Engineer: A phenylalanine in a helix of the target sits beside an exposed strand, where a nanobody's CDR3 loop lies. The target is a FeoA family protein from Fusobacterium.

Target: MVVPLAFAEQNKYFTIKNINSSSREKITLAEKGICTGNKICLIKNTSDNFIVKIGQCQYVIGFGFARNIMVEC

Starting nanobody: DVQLVESGGGLVQPGGSLRLSCAASGRSISNDIVGWFRQAPGKAREFVVAIIRDESFNDAVSLEGRFTISRDNAKNTVYLQINSLRPEDTAVYYCASIRRSPFLFGSQAELASYWGQGTLVTVSS

Here is the predicted structure of the unmutated complex.
Amino acid sequence: MVVPLAFAEQNKYFTIKNINSSSREKITLAEKGICTGNKICLIKNTSDNFIVKIGQCQYVIGFGFARNIMVEC
Amino acid sequence: DVQLVESGGGLVQPGGSLRLSCAASGRSISNDIVGWFRQAPGKAREFVVAIIRDESFNDAVSLEGRFTISRDNAKNTVYLQINSLRPEDTAVYYCASIRRSPFLFGSQAELASYWGQGTLVTVSS
Repeated sequence: MVVPLAFAEQNKYFTIKNINSSSREKITLAEKGICTGNKICLIKNTSDNFIVKIGQCQYVIGFGFARNIMVEC
Repeated sequence: DVQLVESGGGLVQPGGSLRLSCAASGRSISNDIVGWFRQAPGKAREFVVAIIRDESFNDAVSLEGRFTISRDNAKNTVYLQINSLRPEDTAVYYCASIRRSPFLFGSQAELASYWGQGTLVTVSS
């Protein structure tokens, strides 16, 4: 089952299936390790903003990005 | 569009406690992500803990449960309670705020738009 990261369960790692964004946004995301095939963990969901972990790095992402990052549950 | 002023730093003995304050003026920070950072002498600034709405988050390894963040929206102020102080906690402590947006993307330090001037905490043996 594939769902947007914005609606994923907290504190679990998921594999990124695809990213429904512009090519420019995909490049920006990929620079921080958010790309198809990588693992991502949703640490905190506050509806508008999301704290995620990729490898050892932690990022804040807005809903406009999180709704477009599709993860395999 | 917001000014942040830290206070409450000082000289304390190991094992003591301090409460730092981050008072905001110019606009409400109740909807901001507010974080505490610290910079020890000769070291890079490091993230300590942040609060979003009424939920905190941190880089867990360095905290050991000794750092508690809270906010008082009526006073437009965020607090950092530091317990069981150790000499390695000696640093200048900064608060910073991130204006929330659906288009944010970055680390807490990269996204912080407003920083206080810092308050010095010295823990001496």

Numbering is sequential along each chain, not by an antibody scheme. How do they meet?

Analyst: That residue is the target's Phe65, which the binder's Phe105 touches. CDR3 follows the target's backbone from Val60 to Gly64, while CDR2 lies near the target's Lys44, Thr46 and Ile51. All structures and outcomes here come from computation, not experiment.

Engineer: Take R100S+P102S. The binder's Arg100 forms a salt bridge with the target's Asp48 and hydrogen bonds with Thr46 and Asn49. Pro102 bonds to the backbone of the target's Phe63 and Gly64.

Analyst: This candidate greatly underperforms the start in silico, and no reliable pose emerges. Losing both a long charged side chain and a rigid proline may loosen CDR3, but their effects can't be separated.

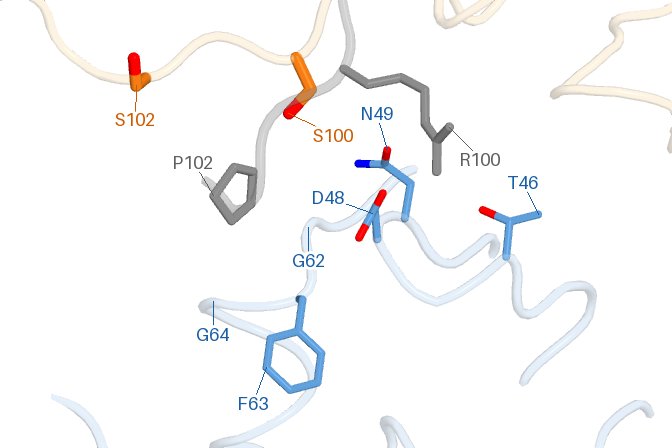
R100S+P102S laid onto the earlier pose near the target's Asp48, Asn49 and Phe63, with old side chains gray, new ones orange and target residues blue. Throughout, dashed lines are the polar contacts of just the one model drawn; a bond that most other predictions lack is treated as absent in the text.

Engineer: What about F57W? The binder's Phe57, in CDR2, rests against the target's Ile51.

Analyst: It outperforms the start in silico by a wide margin and becomes the best design so far. Trp57 still meets Ile51, and the binder's Glu55 now touches the target's Thr46. The larger ring probably covers this hydrophobic strand surface more fully.

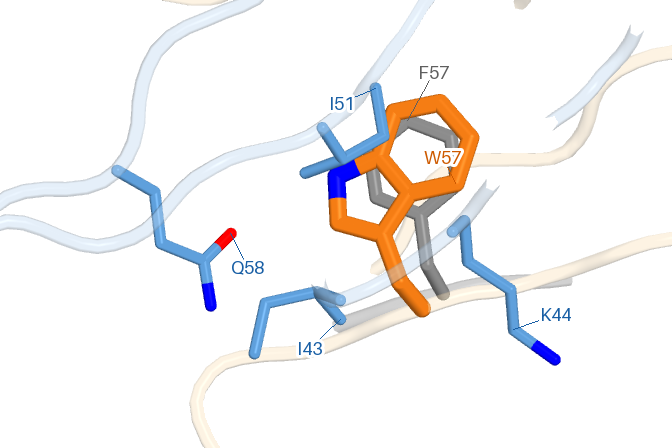
F57W beside the target's Lys44, Ile51 and Gln58.

Engineer: On that design, consider R100N+F105G+E110G. Arg100 bonds to the target's Thr46 and Asn49, and Glu110 pairs with its Lys32. Phe105 nestles among the target's Thr28, Leu29, Lys32, Ile34, Ile61 and Phe65.

Analyst: The candidate underperforms badly in silico, and the binder docks differently. Asn100 moves to the target's Asn45, Thr46 and Ser47, Gly105 only grazes its Lys44, and Gly110 has no lasting contact. Emptying the largely hydrophobic pocket around Phe105 is one plausible cause.

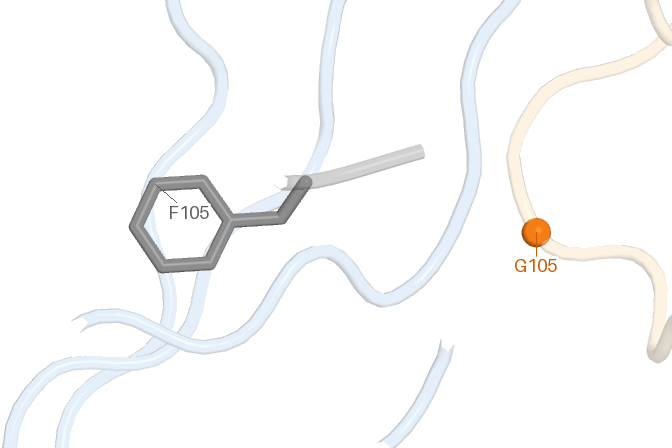
F105G, with the earlier binder laid onto the candidate's pose and no target residue near enough to draw.

Engineer: And P102I+Q108P+A109E? Pro102 has its backbone bonds, Gln108 bonds to the target's Gln58 and touches Val60, and Ala109 has no steady partner.

Analyst: This outperforms the best design so far in silico, so all three edits carry forward. Ile102 keeps the backbone bonds and adds packing against the target's Asp48 and Phe63. Pro108 only brushes Gln58 and Glu109 stays free, while the binder's Trp57 and Leu104 now reach Val60. The added packing may explain the gain, though no edit is isolated.

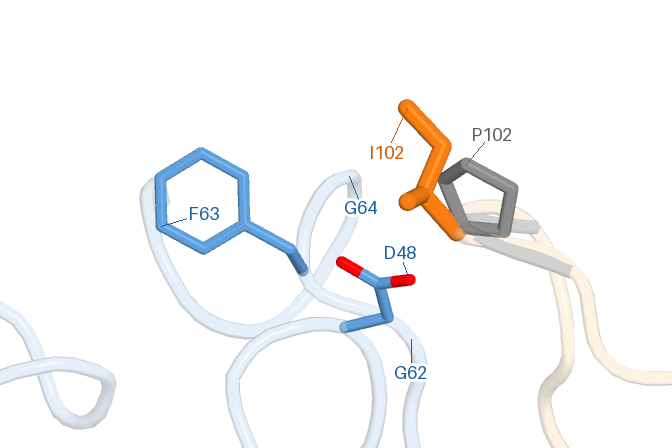
P102I beside the target's Asp48, Phe63 and Gly64.

Engineer: How does E55V+R100D fare? The binder's Glu55 pairs with the target's Lys44 and touches Thr46. Arg100 pairs with the target's Asp48 and bonds to Asn49.

Analyst: It comes out about level in silico and is not adopted. Val55 packs against Lys44 and Thr46, and Asp100 retains the Asn49 bond despite facing Asp48's like charge. Neither salt bridge seems essential, though the new packing could offset a loss.

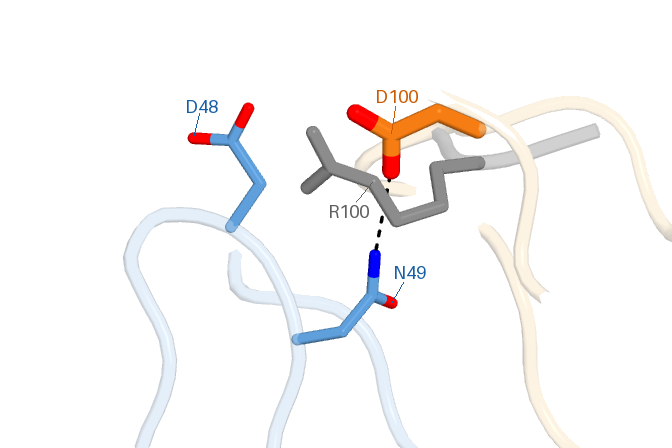
R100D beside the target's Asp48 and Asn49.

Engineer: Next is F103W+G106I. Phe103 skims the target's Gly62 and Phe65, and Gly106 bonds backbone to backbone with its Val60.

Analyst: That underperforms severely in silico, with no dependable pose. Glycine fits tight spaces and unusual backbone angles, so isoleucine may disrupt the strand pairing. The bulkier Trp103 could also contribute.

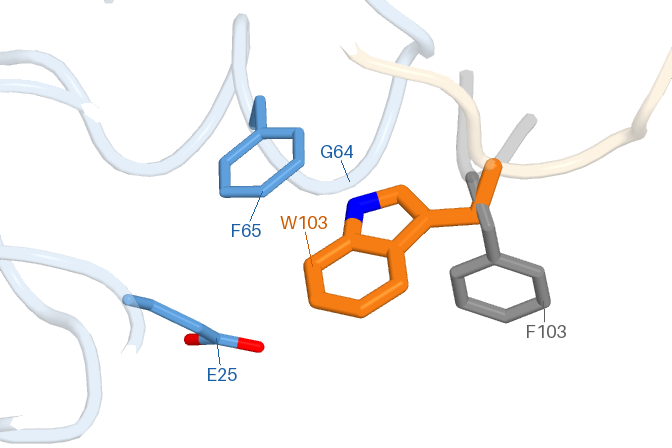
F103W near the target's Glu25, Gly64 and Phe65.

Engineer: What of F105M+G106F? Phe105 fills the pocket by the target's Leu29 and Phe65, and Gly106 pairs with its Val60.

Analyst: In silico it underperforms by a long way, and the placement is again uncertain. A ring at 106 may crowd the strand, which leaves methionine's own fit in the pocket unresolved.

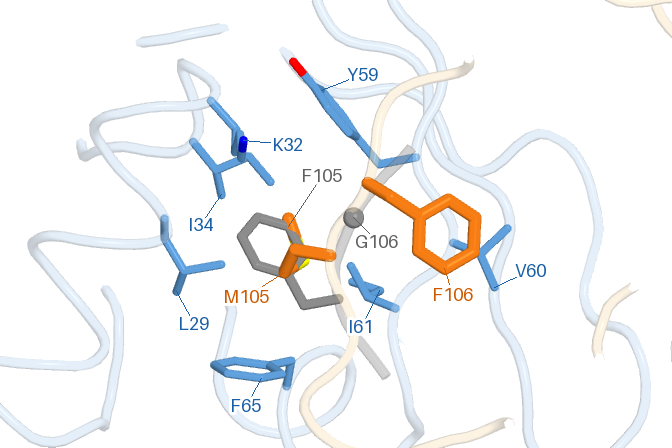
F105M+G106F among the target's Leu29, Lys32, Val60, Ile61 and Phe65.

Engineer: Consider S56V+W57S+S101G. The binder's Ser56 grazes the target's Lys44, Trp57 covers its Ile51 and Val60, and Ser101 bonds through the backbone to its Asn49.

Analyst: The candidate underperforms in silico. Gly101 keeps that bond and Val56 gains a backbone bond to Lys44, but Ser57 leaves Ile51 and Val60. Other contacts shift too, with the binder's Ile52 reaching Ile51 and Glu55 losing its salt bridge. Removing the large ring is a likely cost, given what F57W does alone.

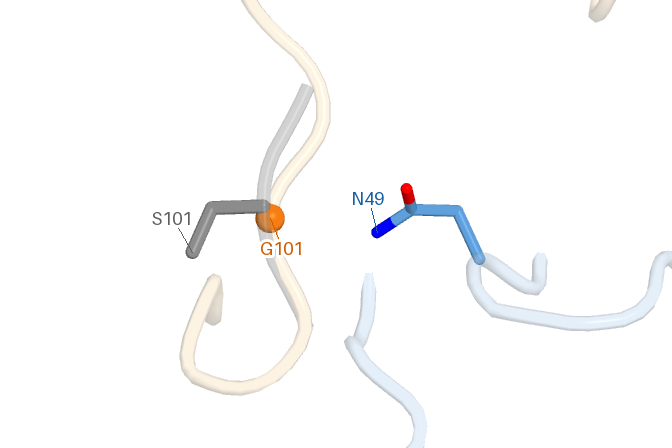
S101G beside the target's Asn49.

Engineer: And R100S+F105Y? Arg100 engages the target's Asp48 and Asn49, and Phe105 occupies the pocket.

Analyst: It underperforms heavily in silico. Ser100 still bonds to Asn49 but has no salt bridge. Tyr105 bonds to the backbone of the target's Thr28 and Leu29, yet loses Ile34 and Ile61. Since a candidate with Asp100 holds level, I suspect the hydroxyl, which may keep the ring from seating against those isoleucines.

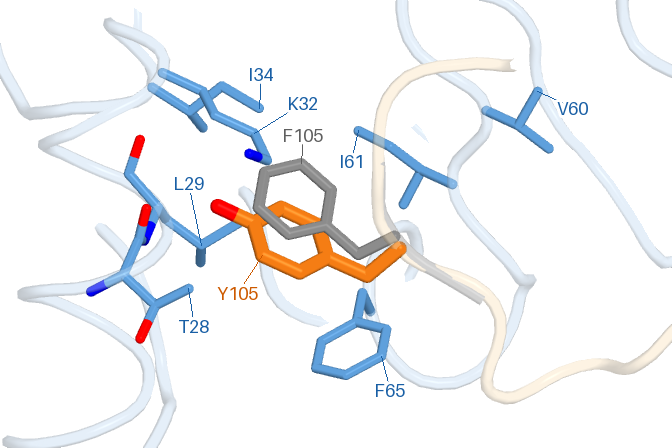
F105Y among the target's Thr28, Leu29, Ile34, Ile61 and Phe65.

Engineer: What does R53H do? In the best design so far, the binder's Arg53 only brushes the target's Thr46 and Asp48.

Analyst: The result is essentially unchanged in silico, so the arginine stays. His53 makes no steady contact, suggesting that this position now contributes little.

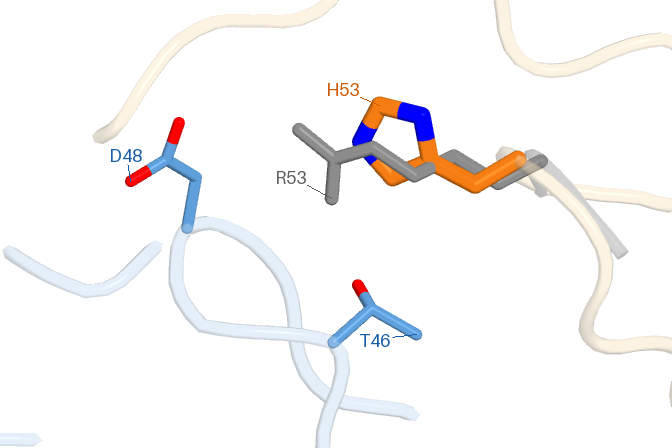
R53H near the target's Thr46 and Asp48.

Engineer: Take I33T+I102L+E110D. The binder's Ile33, in CDR1, grazes the target's Val60. Ile102 packs against the target's Asp48 and Phe63, and Glu110 pairs with its Lys32.

Analyst: This candidate underperforms by a large margin in silico. Thr33 just reaches the target's Asn49. Leu102 keeps the backbone bonds and Phe63 but leaves Asp48, and the shorter Asp110 loses the salt bridge. Leu104 also comes off Val60. Even conservative edits seem to disturb the fit when combined.

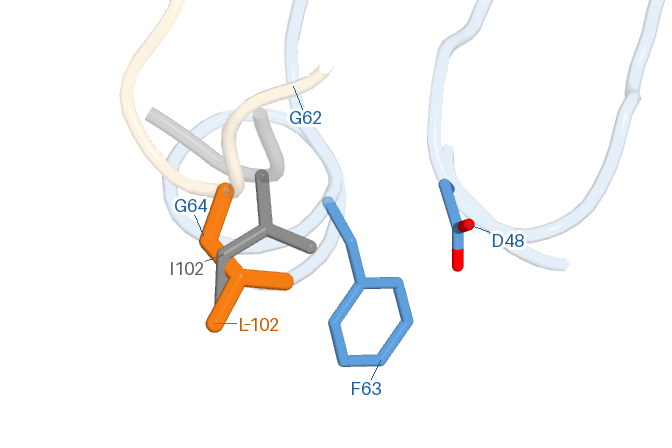
I102L beside the target's Asp48, Phe63 and Gly64.

Engineer: How about R53Y+G106I+S107Y? The binder's Arg53 is barely engaged, Gly106 bonds to the target's Val60, and Ser107 lies against its Tyr59.

Analyst: It greatly underperforms in silico and has no trustworthy pose. Crowding at 106 is again a suspect, although either tyrosine could add to it.

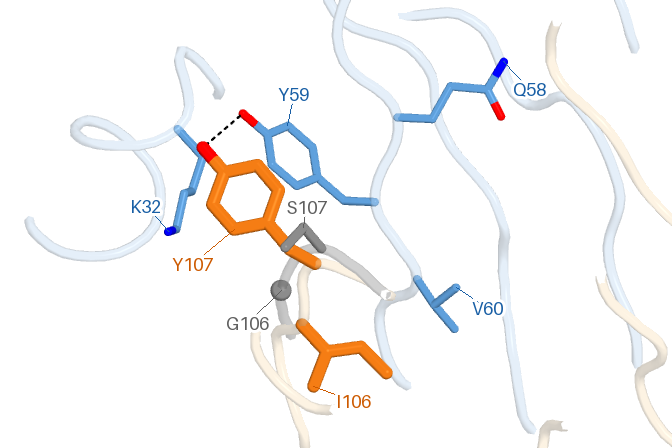
G106I+S107Y near the target's Lys32, Gln58, Tyr59 and Val60.

Engineer: And I102V+F105K? Ile102 sits against the target's Asp48 and Phe63, and Phe105 is in the pocket.

Analyst: The pair underperforms sharply in silico, and the pose changes. Val102 has no lasting contact, and Lys105 only skims the target's Lys44. A positive charge probably suits neither the hydrophobic pocket nor the target's Lys32 beside it.

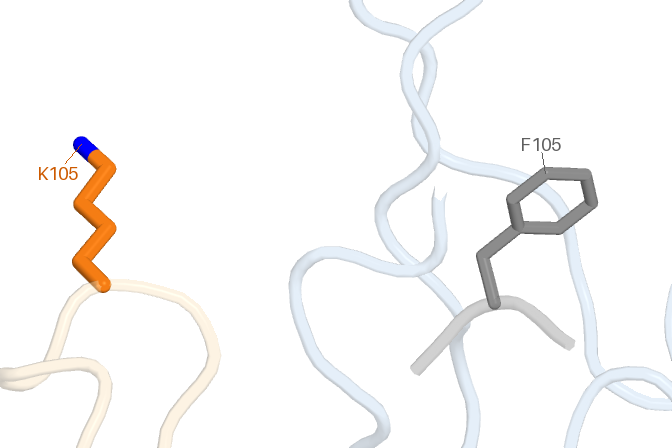
F105K, with the earlier binder laid onto the candidate's pose and no target residue near enough to draw.

Engineer: Consider R100G+I102E+F103L. Arg100 engages the target's Asp48 and Asn49, Ile102 touches its Asp48 and Phe63, and Phe103 brushes its Gly62 and Phe65.

Analyst: In silico, this underperforms by far. Gly100 hardly reaches Asn49, Leu103 grazes Phe65, and Glu102 keeps only the backbone bond to the target's Gly64. The binder's Arg53 takes over pairing with Asp48. Lost packing and an acid near Asp48 may both be costly.

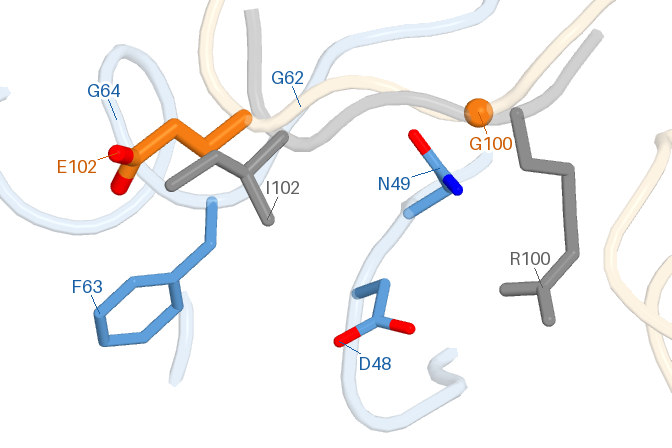
R100G+I102E near the target's Asp48, Asn49, Phe63 and Gly64.

Engineer: What about R100W+G106V? Arg100 has those same partners, and Gly106 pairs with the target's Val60.

Analyst: It underperforms drastically in silico, with no convincing pose. Every candidate so far that replaces Gly106 shares this result, suggesting little room there, although each carries other edits.

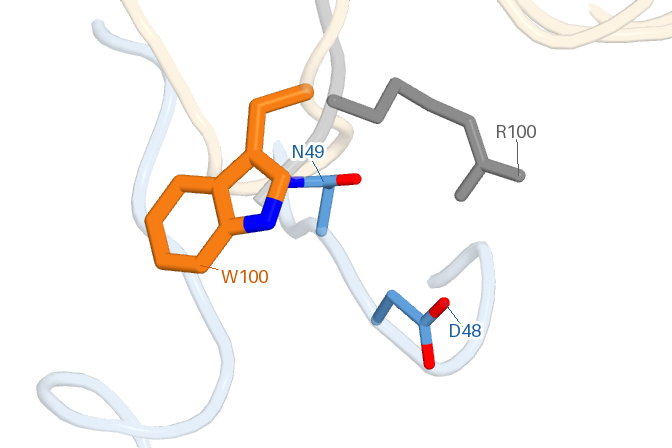
R100W laid onto the earlier pose beside the target's Asp48 and Asn49.

Engineer: Take I52R+S56V+I102S. The binder's Ile52 touches the target's Thr46, Ser56 skims its Lys44, and Ile102 packs against its Asp48 and Phe63.

Analyst: The candidate underperforms steeply in silico. Arg52 keeps Thr46 and gains a salt bridge with Asp48, while Val56 still only skims Lys44. Ser102 retains the backbone bonds without the packing. The binder's Arg100 and Ser101 lose their bonds to the target's Asn49, and Trp57 leaves its Val60. The new charge pair apparently can't compensate.

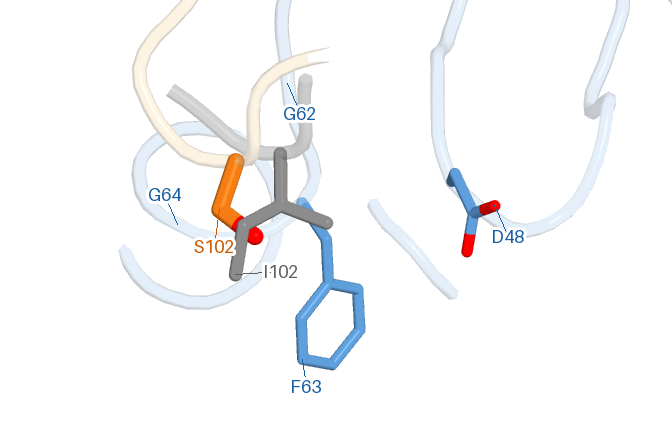
I102S beside the target's Asp48, Phe63 and Gly64.

Engineer: And I102V+S107R? Ile102 has that same packing, and Ser107 rests on the target's Tyr59.

Analyst: This one underperforms in silico. Arg107 still meets Tyr59, and Val102 keeps the backbone bonds but no longer packs against Asp48 or Phe63. Valine may be just too short, though the arginine's effect isn't separated.

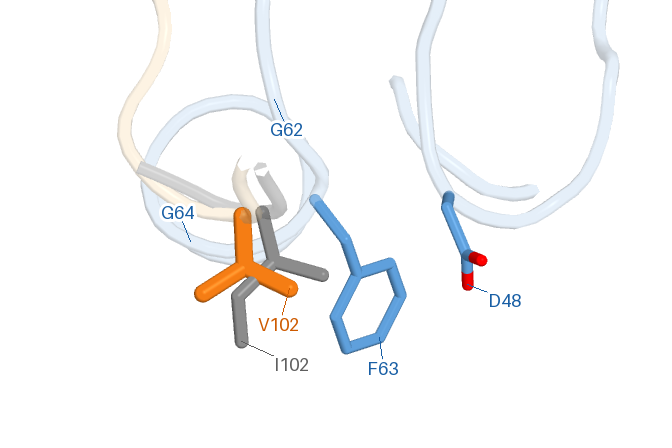
I102V beside the target's Asp48, Phe63 and Gly64.

Engineer: How does W57F+S101A+I102R fare? The binder's Trp57 covers the target's Ile51 and Val60, Ser101 bonds to its Asn49, and Ile102 meets its Asp48 and Phe63.

Analyst: It underperforms by a wide margin in silico. Ala101 preserves the bond, but Phe57 keeps only Ile51. Arg102 holds the backbone bonds, loses the packing and approaches the target's Arg67. Repulsion there probably compounds the reversal of F57W.

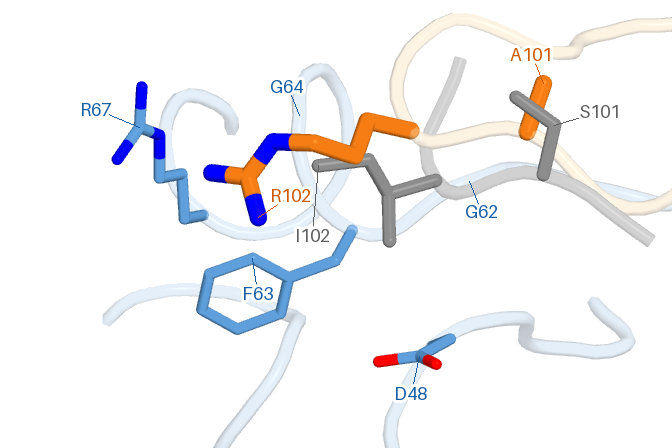
S101A+I102R near the target's Asp48, Phe63 and Arg67.

Engineer: What of D59G+S113E? The binder's Asp59, in CDR2, grazes the target's Gln58, and Ser113, in CDR3, has no steady partner.

Analyst: It outperforms the best design so far in silico, and both edits are kept. Neither Gly59 nor Glu113 gains a contact, but the binder's Trp57 now hydrogen bonds to Gln58. Glycine may let CDR2 settle, though the contacts don't establish the cause.

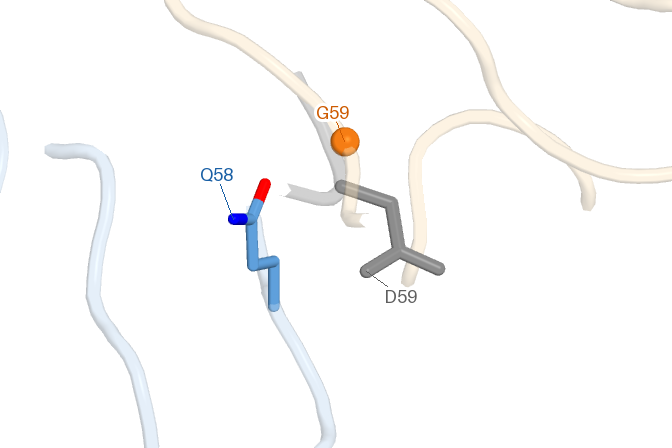
D59G beside the target's Gln58.

Engineer: Which design is best overall?

Analyst: That last candidate, combining F57W+D59G+P102I+Q108P+A109E+S113E. It greatly outperforms the start in silico, with a confidently predicted interface.

Final design: DVQLVESGGGLVQPGGSLRLSCAASGRSISNDIVGWFRQAPGKAREFVVAIIRDESWNGAVSLEGRFTISRDNAKNTVYLQINSLRPEDTAVYYCASIRRSIFLFGSPEELAEYWGQGTLVTVSS

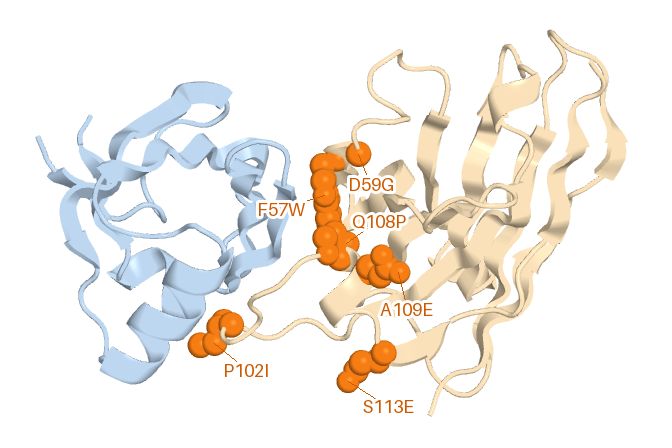
The whole final complex, with the target pale blue, the binder pale orange and side chains that differ from the start as orange spheres.

Engineer: So what does this target want from a binder?

Analyst: The predictions favor a CDR3 that pairs with the target's backbone from Val60 to Gly64, through binder positions 102, 104 and 106. They favor glycine at 106 and phenylalanine at 105, seated in the pocket lined by the target's Leu29, Ile34, Ile61 and Phe65. Isoleucine at 102 adds packing against the target's Asp48 and Phe63. In CDR2, tryptophan at 57 covers the target's Ile51 and Val60, and it is the only gain traced to a single edit.

The binder's Glu110 keeps its pairing with the target's Lys32 in the favored design, while the charges at binder positions 53, 55 and 100 look more negotiable. The predictions argue against bulk at 106, polar or tiny residues at 105, charged or shorter side chains at 102, and a smaller residue at 57, with the caution that these warnings come mostly from combined edits.